Biochemist: The target is a START-like domain-containing protein from Bacteroidaceae.

Target sequence: MESMKKKIRIEYPLNPASGSILWGAISTPSGLQRWFADNVSKINKTYTFKWGKTETRNAEILNQRTESFIRFHWIDDDPKTYFELKIHYNELTKDHLLEVTDFAIPGEEEDTRNLWNSQIEILRRICGV

Starting minibinder: SKEITFVYEGITIAEIEKLLSPEFLRGILKDDNVELKVLAELNPNDSFTGFLTRESLDLFREDMLEYLSEFPPDAKFKVTLTIIIHPQ

Computed backbone of the complex, before any changes:
């Protein structure tokens, strides 16, 4: 039996034009299509993500809170796993923080973080003014 | 699939916790072809949505209780429950 996936959490300071712009970028097909995947479509709770010509992956929303977070489960993965994009906003400093939660194969935590780092850099550019 | 919807207007956190007790959720989700959608709305711009089955019940409750913990006890929500029964 291979080791179970490990939960990882990564925090990204962001400077979006608004929290609503960031929310649209992480929660809607059109938003996610700008940074997370090449093509994103949604039917009800199911998102279909495509990369290149051959890679397709389906996720279902588990939970979401408007303007706050969205949690997905890859349908083809262990039922206990998910990935989550959560927005934190500090009213005093006016700073936004995007918290990414994911599950990584043991020994691949750094690779998983590097992939997120690359994707979030794209997100940072589309949300920034 | 067959859907059955219930709407509860103006209910408090305590009433939501009683309504969505573990016993109630396990009862609704007894059969593995049943799914439950829960929508809790404080207002149009602040709402919580979850889709749960028997396997995800505990994770759903964790998220729901976390969401509710942000509000005072007298906060009033509109809760919509949709029971989805899939063909076997």
């Amino acid at each position: 039996m291979e080791s179970m996936k490990k939960k990882i959490r990564i925090e990204y300071p962001l400077n979006p034009a608004s929290g609503s712009i960031l929310w649209g970028a992480i929660s809607t097909p059109s938003g996610l299509q700008r940074w997370f995947a090449d093509n994103v479509s949604k039917i009800n709770k199911t998102y279909t993500f495509k990369w290149g010509k051959t890679e397709t992956r389906n996720a279902e929303i588990l939970n979401q809170r408007t303007e706050s977070f969205i949690r997905f489960h890859w349908i083809d993965d262990d039922p206990k796993t998910y990935f989550e994009l959560k927005i934190h906003y500090n009213e005093l400093t006016k700073d936004h923080l995007l918290e990414v939660t994911d599950f990584a194969i043991p020994g691949e935590e750094e690779d998983t973080r590097n992939l997120w780092n690359s994707q979030i850099e794209i997100l940072r550019r589309i949300c920034g003014v | 699939s067959k859907e059955i919807t219930f709407v509860y207007e103006g209910i408090t956190i305590a009433e939501i916790e009683k309504l969505l007790s573990p016993e109630f959720l396990r009862g609704i989700l007894k059969d593995d072809n049943v799914e439950l959608k829960v929508l809790a709305e404080l207002n149009p711009n602040d709402s919580f949505t979850g889709f749960l089955t028997r396997e995800s019940l505990d994770l759903f409750r964790e998220d729901m209780l976390e969401y509710l913990s942000e509000f005072p006890p007298d906060a009033k929500f509109k809760v919509t429950l949709t029971i989805i029964i899939h063909p076997q």

Structural biologist: None of these binders has been made or assayed, so every structure and binding effect is a prediction.

Biochemist: What do the binder mutations D46L and Y67E do?

Structural biologist: They are predicted to weaken binding sharply. Originally, D46 forms a salt bridge with target R65 and Y67 rests against that arginine. The variant has no reliable docked position, perhaps because it gives up both the charge at 46 and the ring at 67.

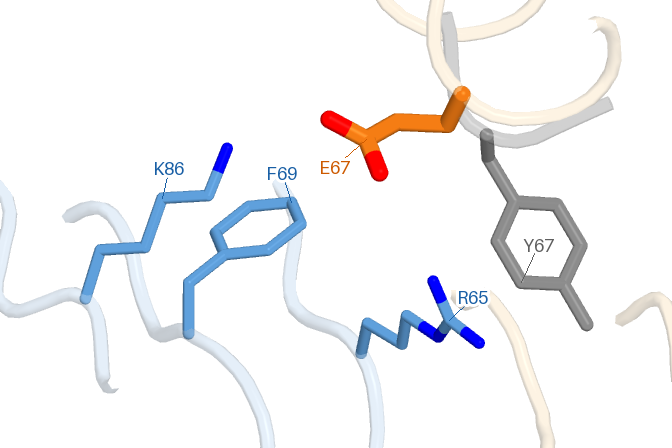
Y67E overlaid on the earlier pose near target R65, F69 and K86, with the old side chain gray, the new one orange and target residues blue. These views use one predicted model apiece and draw its polar contacts as dashes; the text follows the consensus of the predictions, so the two can differ.

Biochemist: What about A40V with L59F?

Structural biologist: Predicted binding strengthens, and this becomes the working design. Position 40, in the binder's second strand, makes no lasting target contact either way. In its third helix, L59 only grazes target L62, N63, R71 and Y82, whereas F59 settles against Y82. That aromatic pairing is the likelier cause, though the mutations come together.

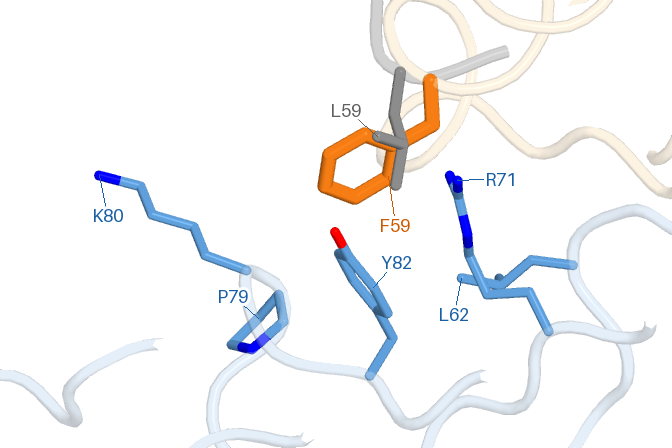
L59F beside target L62, R71, K80 and Y82.

Biochemist: And T49Y, F59Y and E70P?

Structural biologist: Modelled binding is much weaker, with no trustworthy pose. In the working design, T49's backbone hydrogen-bonds to that of target Q64, F59 meets target Y82, and E70 pairs with target R65. Proline removes that charge and may disturb the helix, but any of these mutations could be responsible.

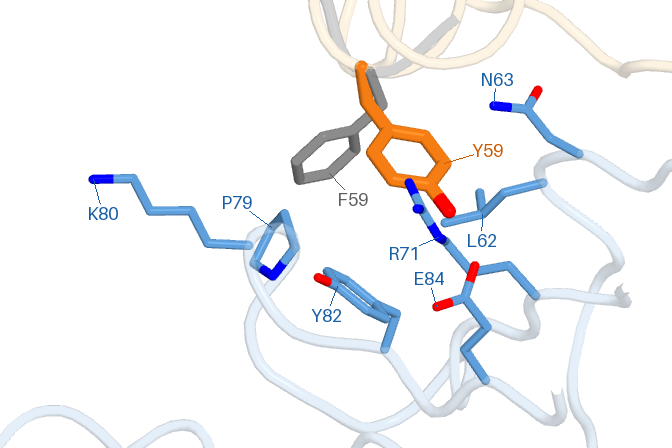
F59Y superimposed on the earlier pose near target L62, K80 and Y82.

Biochemist: How does a round of F51E, Y67L and E70D fare?

Structural biologist: It is predicted to weaken binding greatly. F51, in the binder's third strand, lies against target K45 and I61 and makes a backbone hydrogen bond with target L62, while Y67 and E70 engage target R65. The variant cannot be placed with confidence. Glutamate is probably a poor cover for the nonpolar I61.

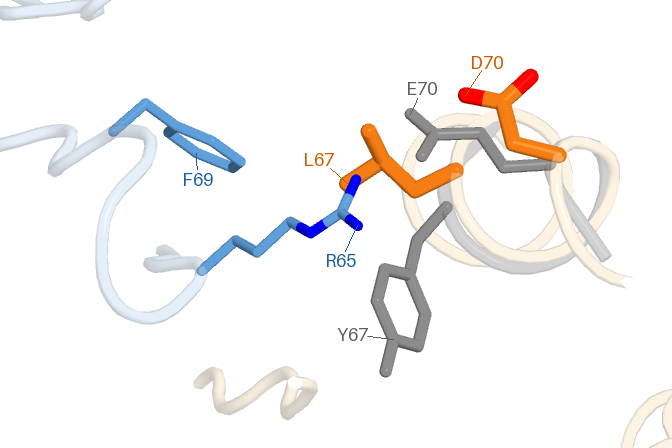
Y67L and E70D overlaid on the earlier pose near target R65 and F69.

Biochemist: What happens with D46M, S47N and F48L?

Structural biologist: Computed binding falls steeply, and the docking becomes uncertain. This stretch of the third strand normally supplies D46's salt bridge to target R65, S47's hydrogen bonds to target T66, and F48's contact with target N63 and F69. Leucine may fill that space less well than a ring, but the effects cannot be separated.

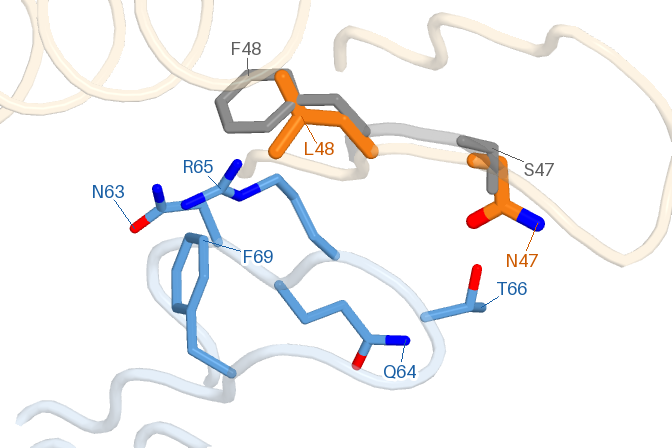
S47N and F48L near target N63, T66 and F69.

Biochemist: And F48Y together with F71H?

Structural biologist: The pair is predicted to weaken binding. Y48 hydrogen-bonds to target N63 and leans on target R65, giving up phenylalanine's contact with target F69. Binder loop position 71 loses its faint touch on R65. F59 gains contact with target R71, but D46 loses its salt bridge and D63 no longer nestles against N63. The new hydrogen bond apparently does not cover the losses.

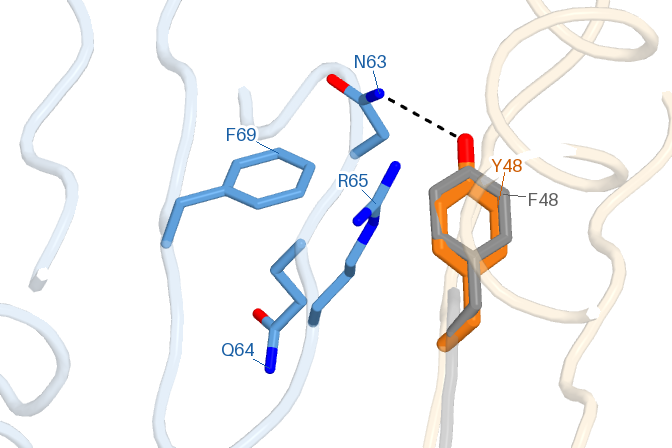
F48Y among target N63, R65 and F69.

Biochemist: What comes of F51Q and D63F?

Structural biologist: A large drop in predicted binding, with no dependable pose. Binder D63, in the third helix, hydrogen-bonds to target N63 and forms a salt bridge with target R71. Phenylalanine can do neither and may crowd the site, while glutamine at 51 removes the ring from target K45 and I61.

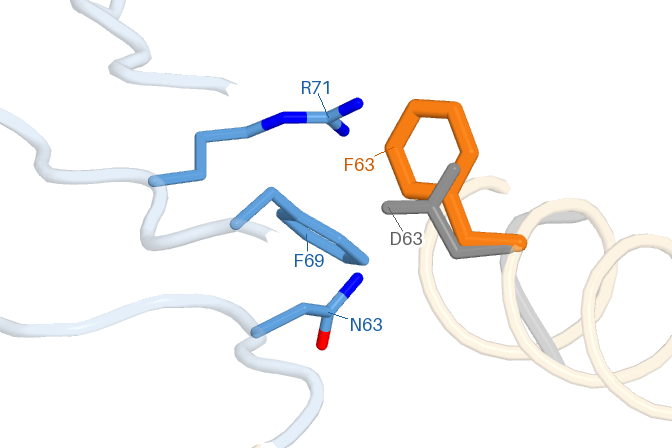
D63F superimposed on the earlier pose near target N63, F69 and R71.

Biochemist: How about F59T and Y67Q?

Structural biologist: Binding is expected to weaken severely. The rings that meet target Y82 and R65 both give way to smaller polar groups, and no convincing complex emerges. Lost packing surface is a plausible reason.

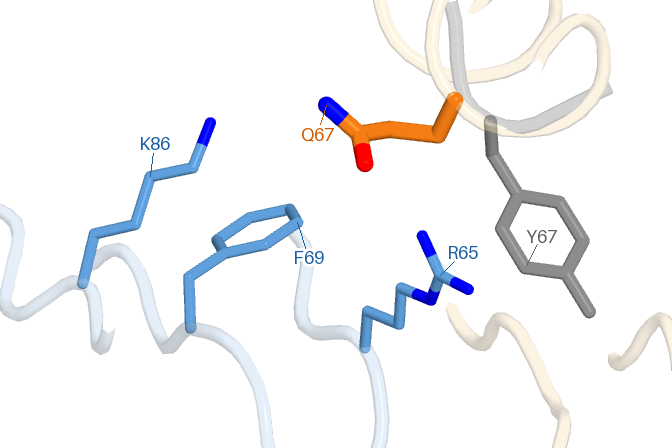
Y67Q overlaid on the earlier pose near target R65, F69 and K86.

Biochemist: And F51T with D63E?

Structural biologist: These are also predicted to weaken binding heavily, leaving the pose unresolved. Glutamate keeps the charge that pairs with target R71, though at a longer reach. Threonine is probably too short to cover target K45 and I61 as F51 does.

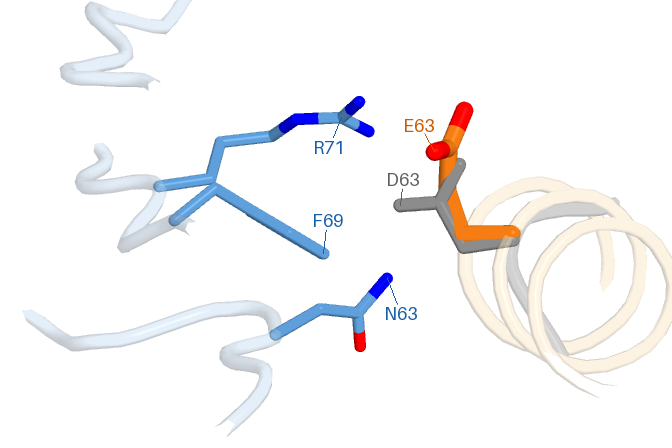
D63E superimposed on the earlier pose near target N63, F69 and R71.

Biochemist: What do D63P and Y67F give?

Structural biologist: They are predicted to strengthen binding greatly, and both enter the working design. P63 still sits against target N63, although aspartate's hydrogen bond and its salt bridge to target R71 are gone. F67 lies along target R65, as tyrosine did. Compact nonpolar surfaces may be cheaper to bury here, but the contacts do not explain so large a gain or say which mutation supplies it.

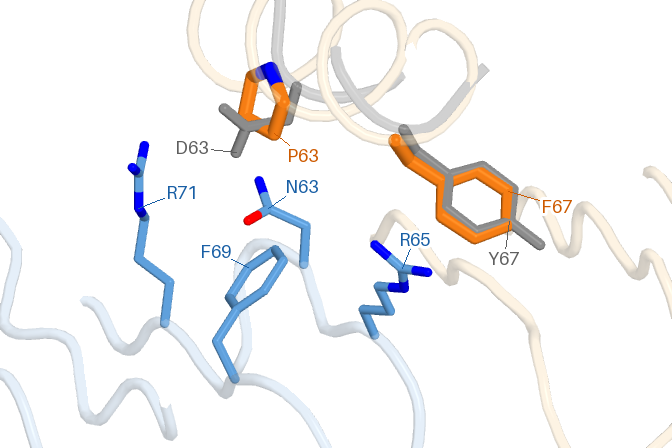
D63P and Y67F beside target N63, R65, F69 and R71.

Biochemist: How do I11M, F51W and E70D turn out?

Structural biologist: Modelled binding strengthens, so all three are carried forward. W51 keeps the contacts with target K45, I61 and L62, and its larger ring also reaches target N63 and Q64. D70 preserves the salt bridge to target R65, and position 11 has no stable target contact before or after. Binder F48 now meets Q64 too, while D46 lets go of R65. Tryptophan's wider coverage is the most plausible contributor, though it is not isolated.

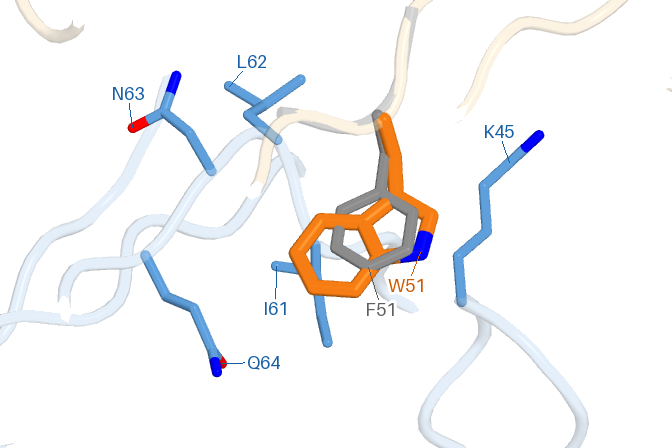
F51W against target K45, I61, L62, N63 and Q64.

Biochemist: What about F48I and P63E?

Structural biologist: Predicted binding becomes far weaker. I48 trades target N63, Q64 and F69 for R65, and E63 moves from target N63 to F69. Binder W51 loses N63 and Q64, while F59 slides from target L62 toward N63, F69 and R71. The interface seems to rearrange, with a charge now against a nonpolar ring.

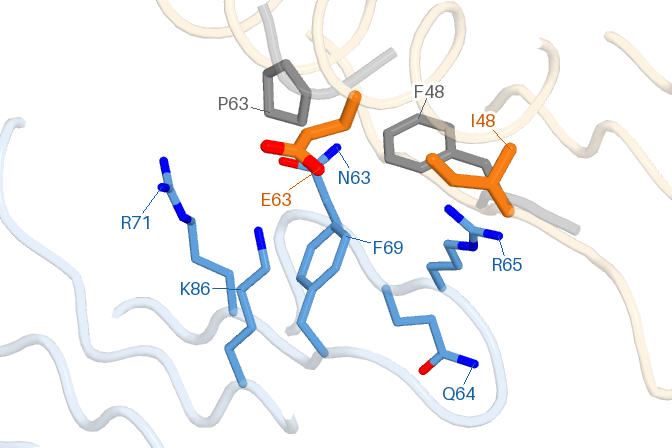
F48I and P63E near target N63, Q64, R65 and F69.

Biochemist: And a round with F60M, E66K and F67H?

Structural biologist: It is predicted to weaken binding substantially. Binder E66 pairs with target K86, and lysine loses that bridge, presumably repelled by the like charge. H67 leaves target R65 for F69, and M60 meets target L62 where phenylalanine only skimmed N63. Binder D46 regains R65, and hydrogen bonds around target T66 are reshuffled, but F48 loses target Q64 and W51 loses target N63.

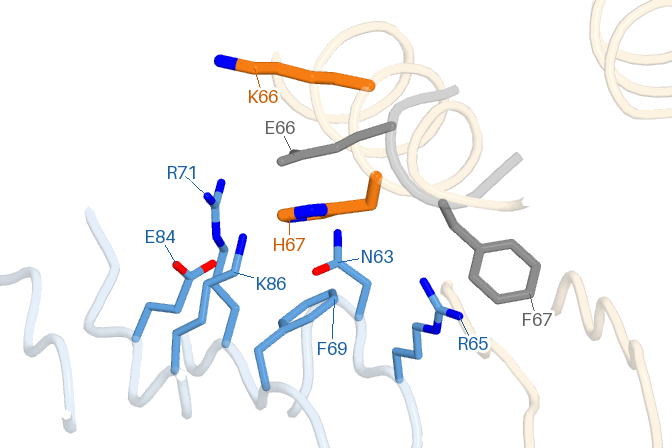
F67H and E66K near target R65, F69 and K86.

Biochemist: What is the effect of D46V and F59V?

Structural biologist: Computed binding weakens greatly, and no credible pose remains. D46 has no persistent target contact in the working design, whereas F59 now fits against target L62, K80 and Y82, with a backbone hydrogen bond to target N63. That makes the shortened side chain at 59 the stronger suspect.

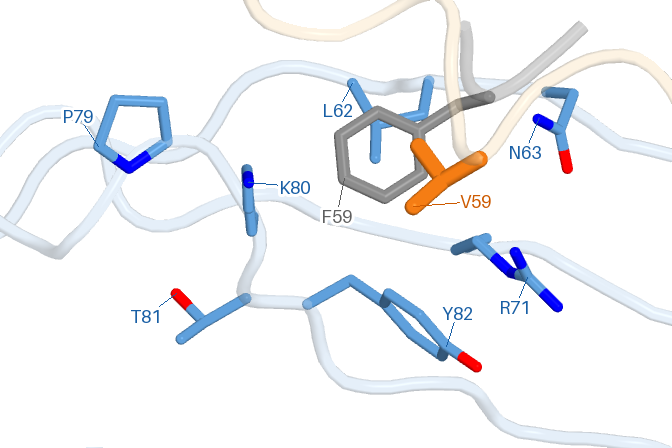
F59V near target L62, K80 and Y82.

Biochemist: And S47A with F59A?

Structural biologist: The prediction is much weaker binding. A47 retains backbone pairing with target T66 but loses serine's side-chain hydrogen bond. A59 merely brushes target N63, leaving L62, K80 and Y82 without their ring. Both losses could contribute.

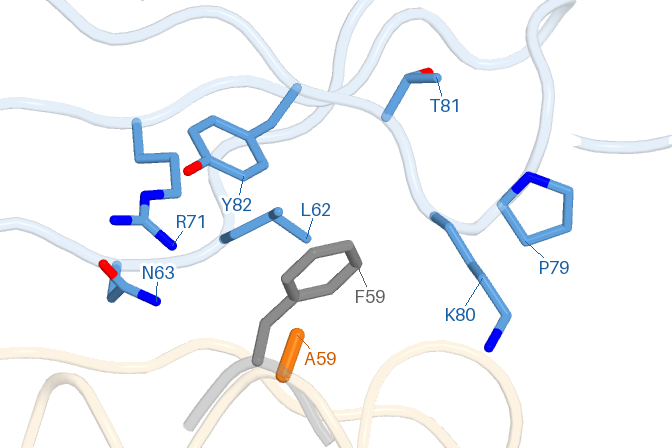
F59A near target L62, N63, K80 and Y82.

Biochemist: How do F48Y, F59I and P63G compare?

Structural biologist: They are predicted to weaken binding. Y48 again hydrogen-bonds to target N63, but loses target Q64 and F69. I59 makes only glancing contact with target N63 and R71, and G63 scarcely reaches N63. As before, tyrosine's added bond does not appear to offset reduced packing.

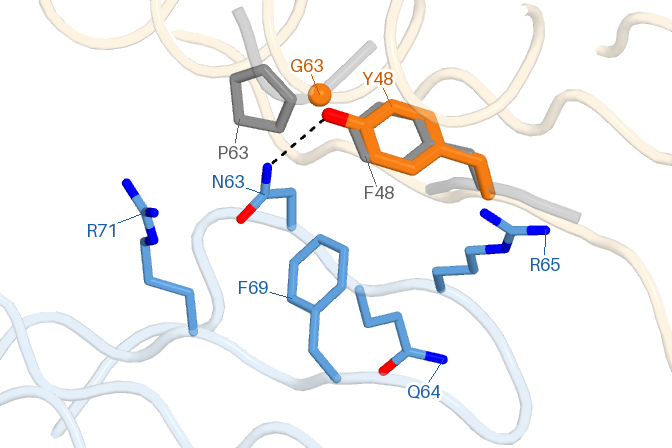
F48Y and P63G beside target N63, Q64 and F69.

Biochemist: What about F59Y and D70E?

Structural biologist: Expected binding weakens by a wide margin. Y59 keeps target N63, K80 and Y82 and adds a hydrogen bond to K80's backbone, though it loses target L62. E70 still bridges to target R65, and binder D46 rejoins it. These contacts do not account for so large a drop.

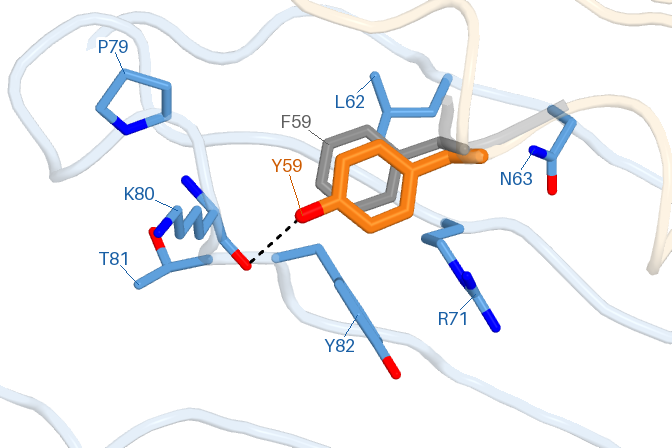
F59Y among target L62, N63, K80 and Y82.

Biochemist: Which design is best overall?

Structural biologist: The working design carrying I11M, A40V, F51W, L59F, D63P, Y67F and E70D. It has a confidently modelled interface and is predicted to bind far more strongly than the start.

Its sequence: SKEITFVYEGMTIAEIEKLLSPEFLRGILKDDNVELKVLVELNPNDSFTGWLTRESLDFFREPMLEFLSDFPPDAKFKVTLTIIIHPQ

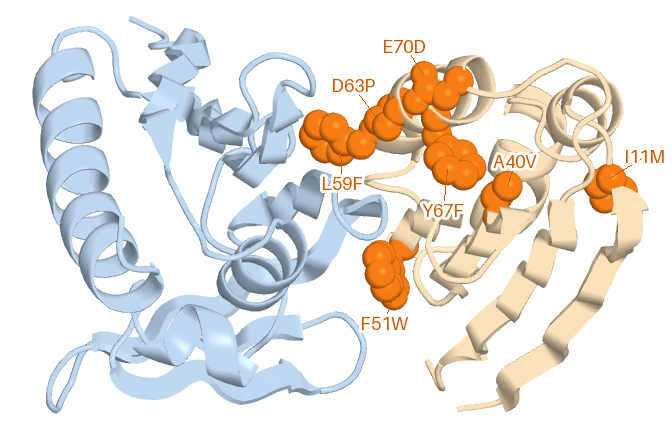
The whole final complex, with the target pale blue, the binder pale orange and side chains that differ from the start as orange spheres.

Biochemist: What does this target want from a binder?

Structural biologist: The predictions favor a binder strand that pairs its backbone at 47, 49 and 51 with target T66, Q64 and L62, with serine at 47 adding a side-chain hydrogen bond. Aromatic rings supply much of the packing: phenylalanine at 48 against target N63, Q64 and F69, and tryptophan at 51 across target K45, I61, N63 and Q64.

On the binder's helix, they favor phenylalanine at 59 against target L62, K80 and Y82, a compact proline at 63 against target N63, and phenylalanine at 67 along target R65. Binder acids E35, E66 and D70 meet target K45, K86 and R65, respectively. The original salt bridges from binder positions 46 and 63 appear dispensable.

Since mutations always come in groups, each preference is an inference. The predictions argue against small or polar residues at 51, 59 and 67, aliphatic replacements at 48, a positive charge at 66, and tyrosine in place of phenylalanine at 48 or 59, even where it adds a hydrogen bond.